The target is a bacterial Activator of Hsp90 ATPase homologue 1/2-like C-terminal domain-containing protein.

Target sequence: MDEDRTAATERTLPHPPEAVFAAFETPERLAAWWGPAGFTNEFERFDFRVGGRWVFVMQAPDGTRYPNENEFVLIEPPSRIVLRHVVPPLFTLDVQLEPVAGGTRLGWQQVFDDAGTAQALRHVVEPANEQNLDRLEAVLAAGG

Starting minibinder sequence: SKKVNLSEEEKARLRRTARAILGSGNVMGQYKTVDDLVALFQEHPETMRNKILKYAPPEDREAALRLLEKIVQ

Predicted complex (target, then binder):
Amino acid sequence: MDEDRTAATERTLPHPPEAVFAAFETPERLAAWWGPAGFTNEFERFDFRVGGRWVFVMQAPDGTRYPNENEFVLIEPPSRIVLRHVVPPLFTLDVQLEPVAGGTRLGWQQVFDDAGTAQALRHVVEPANEQNLDRLEAVLAAGG
Amino acid sequence: SKKVNLSEEEKARLRRTARAILGSGNVMGQYKTVDDLVALFQEHPETMRNKILKYAPPEDREAALRLLEKIVQ
């Protein structure tokens, strides 16, 4: 089963699915929240469509720069976005936005191409994913 | 995990290898020291070997594999 390859979390957000979905639609919005705490983002390409690429540089708080790249695999407004991380470590991120009373239940399933990578990295990617969602929640609260 | 004495050249290679096979800022940002990377390679040696074979630049691959063997020895 895919659980041995998966780092997963979920979060209930007090915003409608359309508002949460909109946080993925532009590089300006994504740059404000993408990545763990203290990371910044500089986009070179961003095509929000199936088969579209986002080519960007993530910068750590210490100034180290990490070129990065994803491809959009599925976009179903306002309920689902699937993206493929096409540089190592290879994974697919499946984001689900389910309407609930008072907001959205966000599912975040990061599926690595192999179980060995997931096993080796789960303990660092799971906290990073929580920080990423903290940042999403903060930009939504600020009117993002 | 077990302490390993690495030269400055070997430390630089370890960081370079890790970036090639784990590249993501989400991951590399969490391994702040050489000792963090040594522990990762010692705890998951077959996974790191497979990733070196698949993703390390061809010109670095043999040296990266020798470094892995030293680290897990």

All structures and binding effects here are predictions drawn from modelled interfaces, not measurements.

## Variant 1: Arg16Lys

Per the model, Arg16Lys moves binding neither up nor down relative to the parent, the best design so far and at this point the starting sequence. Neither side chain, on the binder's first helix, makes lasting contact with the target, and the positive charge is conserved. The parent is kept.

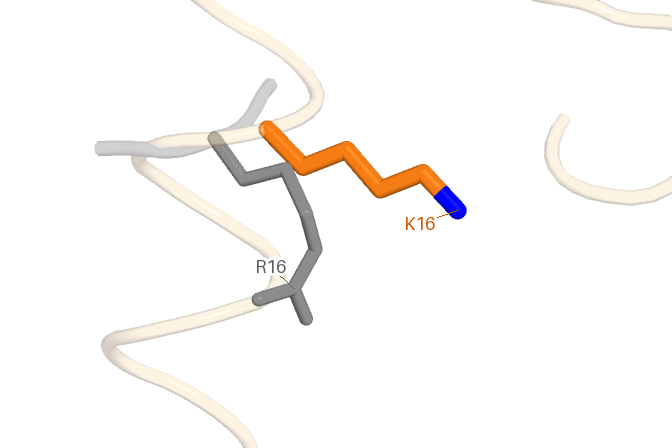
Arg16Lys, with the old side chain in gray and the new in orange; target residues, blue in these close-ups, are too distant to appear here. Throughout, dashed lines are the polar contacts of just the one model drawn; the text follows the consensus of the predictions, so the two can differ.

## Variant 2: Tyr55Pro

Tyr55Pro is predicted to be strongly affinity-lowering. In the parent, Tyr55 on the binder's fourth helix rests against the target's loop residues Pro88 and Leu90, whereas the variant cannot be placed on the target reliably. Proline lacks a backbone amide hydrogen, so it may distort the helix as well as removing the ring. The mutation is dropped.

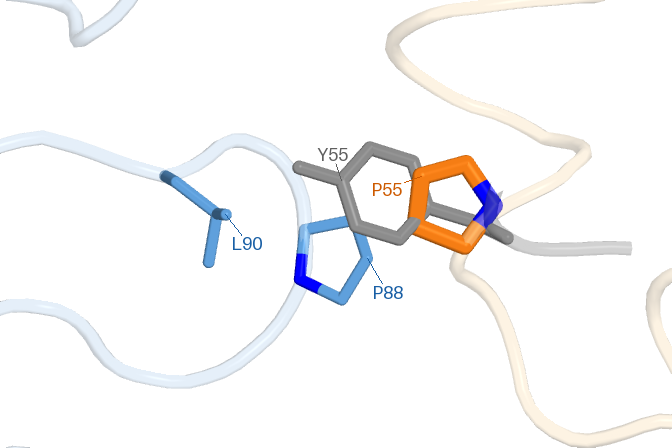
Tyr55Pro beside target Pro88 and Leu90.

## Variant 3: Gly23Val and Ser24Thr

Carrying Gly23Val and Ser24Thr, the design is probably a far weaker binder than the parent. Binder Gly23, at the end of the first helix, forms a backbone-to-backbone hydrogen bond with target Pro88, and Ser24 in the following loop lies against target Pro89. With both changed, the model finds no convincing binding mode. Two β-branched side chains may crowd this close approach, though neither can be blamed individually. Both are discarded.

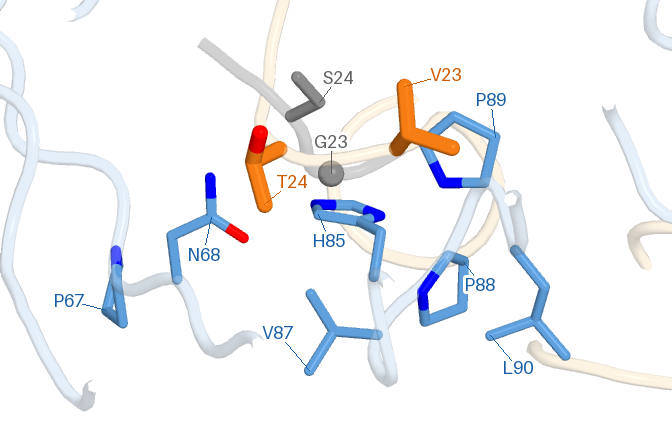
Gly23Val and Ser24Thr overlaid on the parent's pose, near target Asn68, His85, Pro88 and Pro89.

## Variant 4: His44Met

In the presence of His44Met, modelled binding appears greatly diminished. His44, in the loop between the binder's third and fourth helices, leans on the target's helical residues Gln119 and Ala120. With methionine, the placement of the binder becomes uncertain. A flexible chain may be a poor substitute for a flat, rigid ring here, and histidine stays.

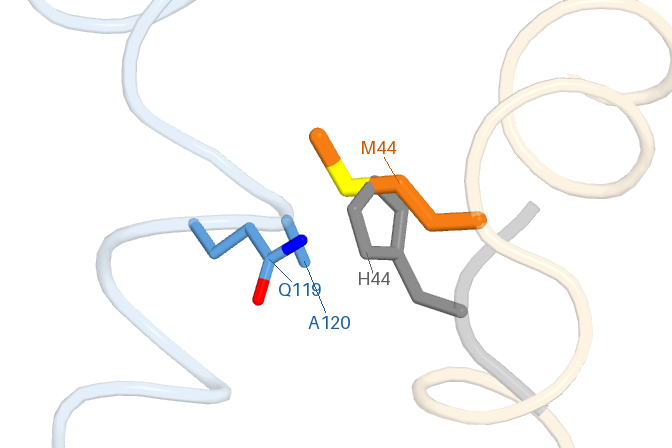
His44Met beside target Gln119 and Ala120.

## Variant 5: Gln30Glu

If Gln30Glu is tested, it is expected to come out behind the parent. Gln30, on the binder's second helix, contacts target Val124, and glutamate keeps that contact while also reaching target Ala128. Both partners are nonpolar, so the cost of stripping water from a carboxylate plausibly outweighs the added contact. The parent stands.

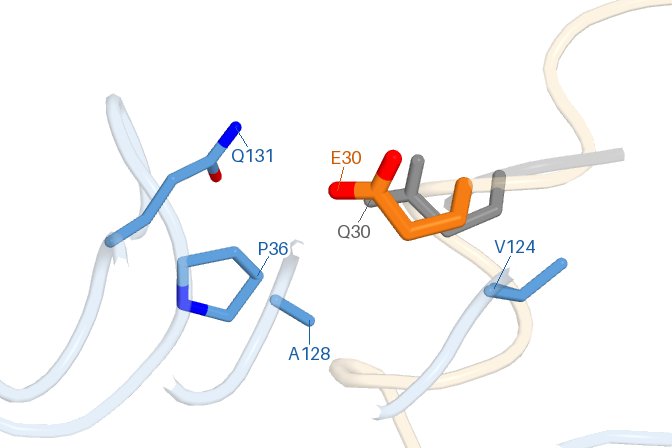
Gln30Glu among target Pro36, Val124, Ala128 and Gln131.

## Variant 6: His44Phe

For the His44Phe variant, predicted affinity stays level with the parent's. Phenylalanine meets target Gln119 and Ala120 just as histidine does. Taken with the methionine result, this suggests that the binder's loop needs a flat ring more than it needs histidine's polar nitrogens. With nothing gained, His44 is retained.

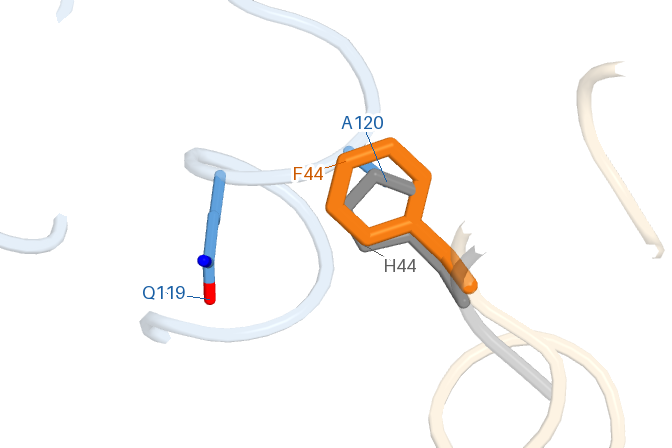
His44Phe beside target Gln119 and Ala120.

## Variant 7: Gly29Ala

The model shows Gly29Ala shifting binding in neither direction. Gly29, on the binder's second helix, only grazes target Phe39 and Tyr66, while alanine's methyl group settles against Phe39. There is evidently room for it, but so small a contact seems to add little. It is not adopted.

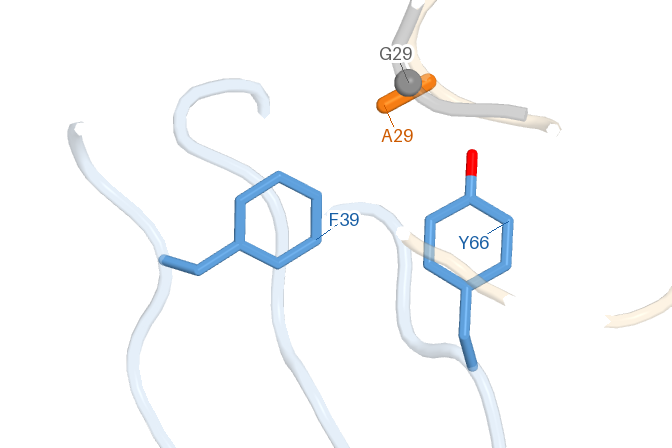
Gly29Ala near target Phe39 and Tyr66.

## Variant 8: Lys51Leu

Lys51Leu registers as affinity-enhancing in the prediction. Lys51, on the binder's fourth helix, hydrogen-bonds to target Thr117, whereas leucine only brushes target Asp114 and Thr117. The contacts alone do not explain the gain. Possibly the bond fails to repay the cost of immobilizing and partly desolvating a long, charged side chain, a cost that compact leucine largely avoids. This variant becomes the parent.

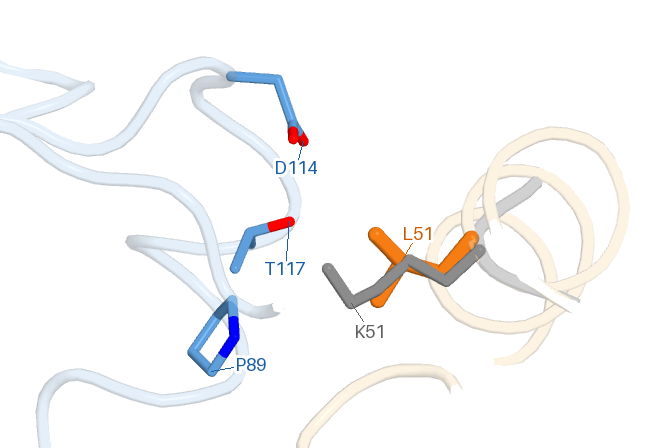
Lys51Leu near target Pro89, Asp114 and Thr117.

## Variant 9: Tyr55Val

With Tyr55Val, the design probably binds no differently from the new parent. Valine keeps the contact with target Pro88 but loses Leu90, and binder Ser24 gains a backbone hydrogen bond to Pro88. The ring thus appears dispensable, which points to backbone disruption as proline's likelier problem at this position. Tyr55 remains.

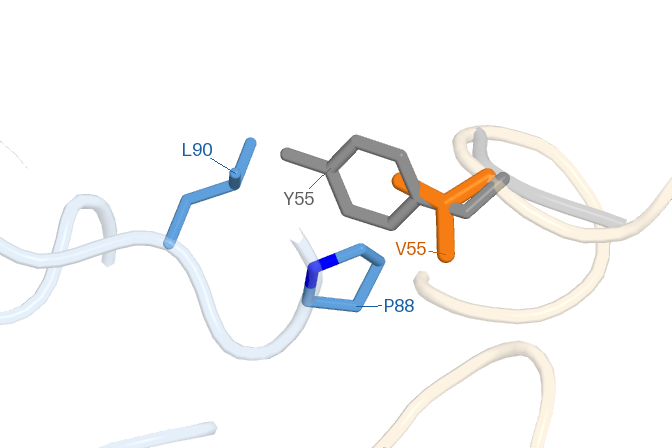
Tyr55Val beside target Pro88 and Leu90.

## Variant 10: Ile21Leu

With Ile21Leu present, computed binding appears unaffected. Both isomers, on the binder's first helix, merely skim target Pro88 and Pro89, so moving the branch point changes little at the interface. The parent is unchanged.

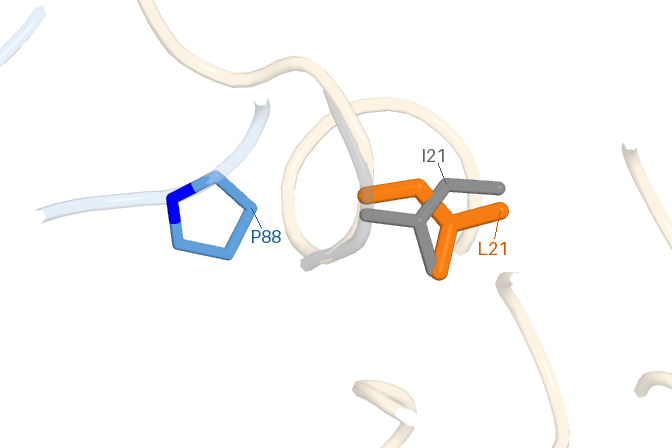
Ile21Leu near target Pro88.

## Variant 11: Leu51Phe

Put to the test, Leu51Phe is predicted to fall far behind the parent. Phenylalanine presses on target Thr117, which leucine only brushes, and binder Ser24 picks up a backbone hydrogen bond to target Pro88. These additions do not account for the loss. The rigid ring may be too bulky for this spot and strain the fit elsewhere. Leu51 is kept.

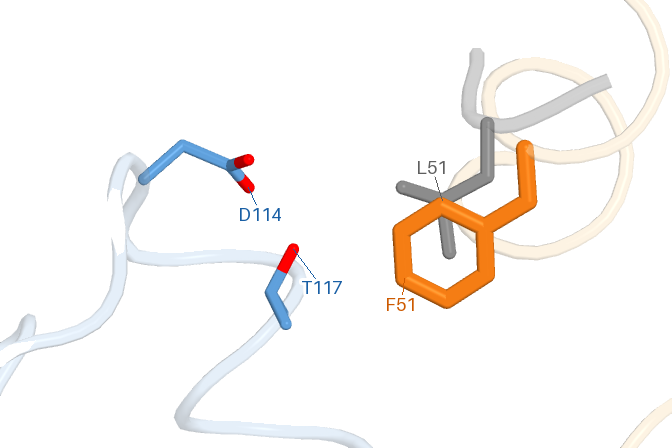
Leu51Phe beside target Asp114 and Thr117.

## Variant 12: Tyr31Lys

For the Tyr31Lys variant, modelled affinity falls steeply relative to the parent. Tyr31, in the loop after the binder's second helix, covers target Val124, and with lysine no dependable complex emerges. A charged group is probably ill suited to this nonpolar part of the target's helix. The mutation is set aside.

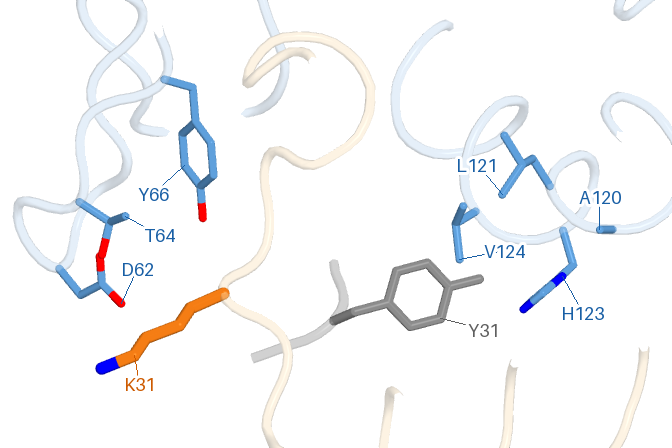
Tyr31Lys overlaid on the parent's pose, near target Tyr66, Ala120, Leu121, His123 and Val124.

## Variant 13: Tyr31Leu

According to the model, Tyr31Leu moves binding upward from the parent. Leucine preserves the contact with target Val124. Around it, binder Gln30 reaches target Ala128 and binder Leu40 regains its starting contact with target Ala120, while binder Asn26 leaves target Pro36. A smaller, wholly nonpolar side chain may let the binder sit more snugly along the target's helix, without the charge that lysine brings. This variant is the new parent.

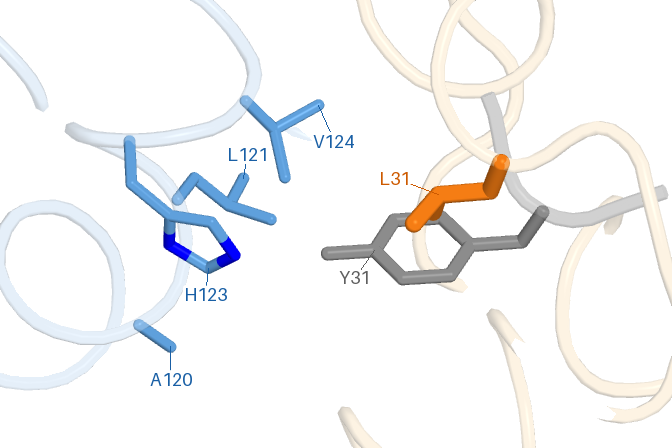
Tyr31Leu near target Ala120, Leu121, His123 and Val124.

## Variant 14: Ser24Asp and Gln30Met

The pair Ser24Asp and Gln30Met is classed by the model as affinity-enhancing. In this parent, binder Ser24 makes only glancing contact with target Asn68, His85, Pro88 and Pro89. Aspartate hydrogen-bonds to Asn68 and nestles against His85 and Pro89, giving its carboxylate a polar partner.

Binder Met30 gives up glutamine's hydrogen bond to target Gln131 but stretches along target Val124, Pro127, Ala128 and Gln131, with Pro127 newly engaged. A nonpolar chain plausibly suits this surface, consistent with glutamate's poorer showing. The credit cannot be divided between the two mutations, and both pass into the next parent.

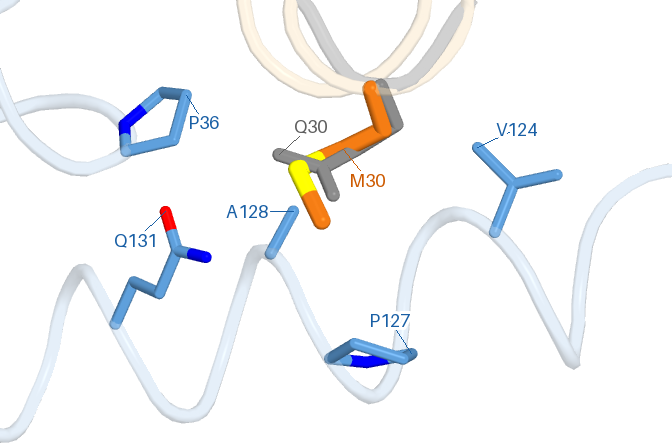
Gln30Met among target Pro36, Val124, Pro127, Ala128 and Gln131.

## Variant 15: Ile21Leu

Carrying Ile21Leu, the updated design is probably neither a stronger nor a weaker binder than its parent. Leucine again stays at the fringe of target Pro88 and Pro89. Binder Met30 adds a contact with target Pro36, to no evident benefit, and Ile21 is retained.

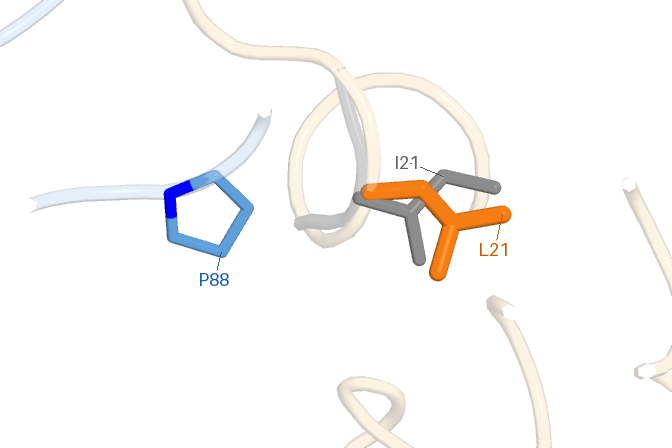
Ile21Leu in the updated parent, near target Pro88.

## Variant 16: Leu22Phe and Met28Glu

In the presence of Leu22Phe and Met28Glu, predicted binding is sharply diminished. On the binder's first helix, Phe22 keeps leucine's contact with target Leu121 and extends to Ala120. On the second, Glu28 all but loses methionine's contact with target Tyr66.

The changes spread further. Binder Asp24 abandons target Asn68, His85 and Pro89 for Tyr66, binder Thr47 hydrogen-bonds to target Gln119, and binder Lys54 meets target Asp114. Extra bulk, a charge beside an aromatic ring, or both may have displaced the binder. Neither mutation is carried forward.

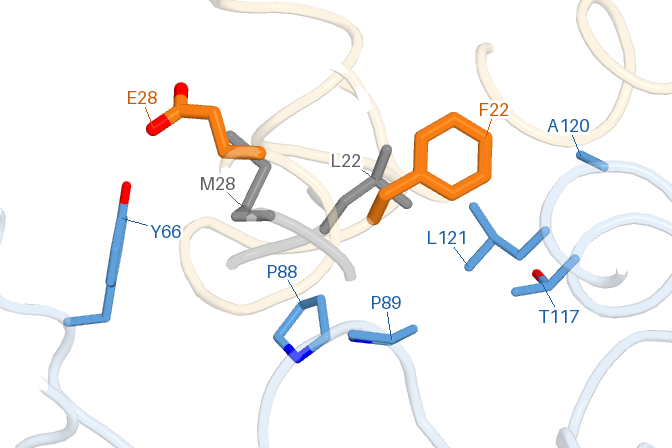
Leu22Phe and Met28Glu near target Tyr66, Pro88, Pro89, Ala120 and Leu121.

## Variant 17: Glu43Asp

If tested, Glu43Asp is expected to come out level with the parent. Neither acid, on the binder's third helix, engages the target consistently, so shortening the chain while keeping its charge seems immaterial. The parent is kept.

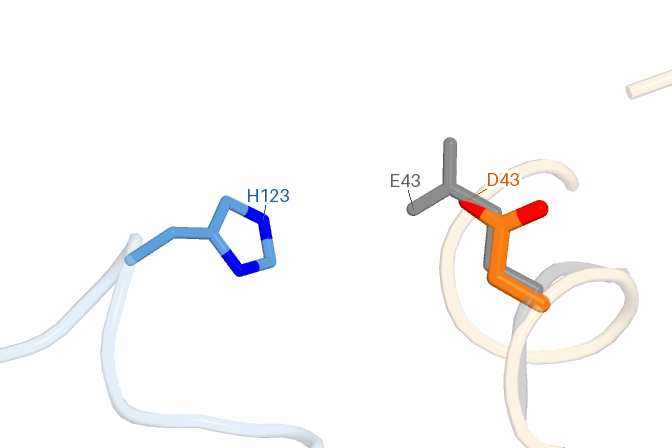
Glu43Asp near target His123.

## What the target favors

The best design is variant 14, which carries Ser24Asp, Gln30Met, Tyr31Leu and Lys51Leu. It has a confidently modelled interface and is predicted to bind far better than the starting design.

Final sequence: SKKVNLSEEEKARLRRTARAILGDGNVMGMLKTVDDLVALFQEHPETMRNLILKYAPPEDREAALRLLEKIVQ

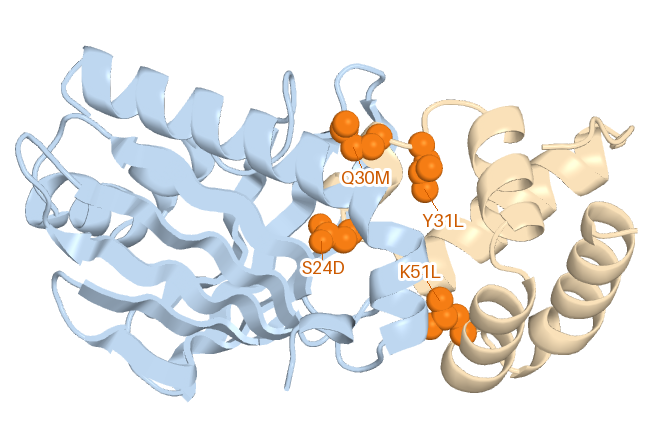
The final complex, with the target in pale blue, the binder in pale orange and the side chains that differ from the start as orange spheres.

The predictions favor mostly nonpolar coverage of the target's helical surface. Binder Leu22 and Val27 meet target Leu121, binder Leu40 meets target Ala120, and binder Leu31 and Met30 cover target Val124, with methionine extending as far as Gln131. Binder position 44 does best with a flat ring against target Gln119 and Ala120, and position 51 with a medium-sized aliphatic chain near target Thr117. Binder Thr47 hydrogen-bonds to the backbone of target Gly116.

Elsewhere, binder Arg19 and Met28 lie against target Tyr66, and binder position 55 accepts tyrosine or valine against target Pro88. Binder Asp24 supplies a hydrogen bond to target Asn68, although its benefit is seen only together with Met30. Conservative changes at binder positions 16, 21, 29 and 43 make little predicted difference.

The predictions disfavor glutamate at binder position 30, lysine at 31, methionine at 44, phenylalanine at 51 and proline at 55, along with the pairs Val23 with Thr24 and Phe22 with Glu28. Across these variants, matching a side chain's size and polarity to the local surface appears to matter more than adding contacts.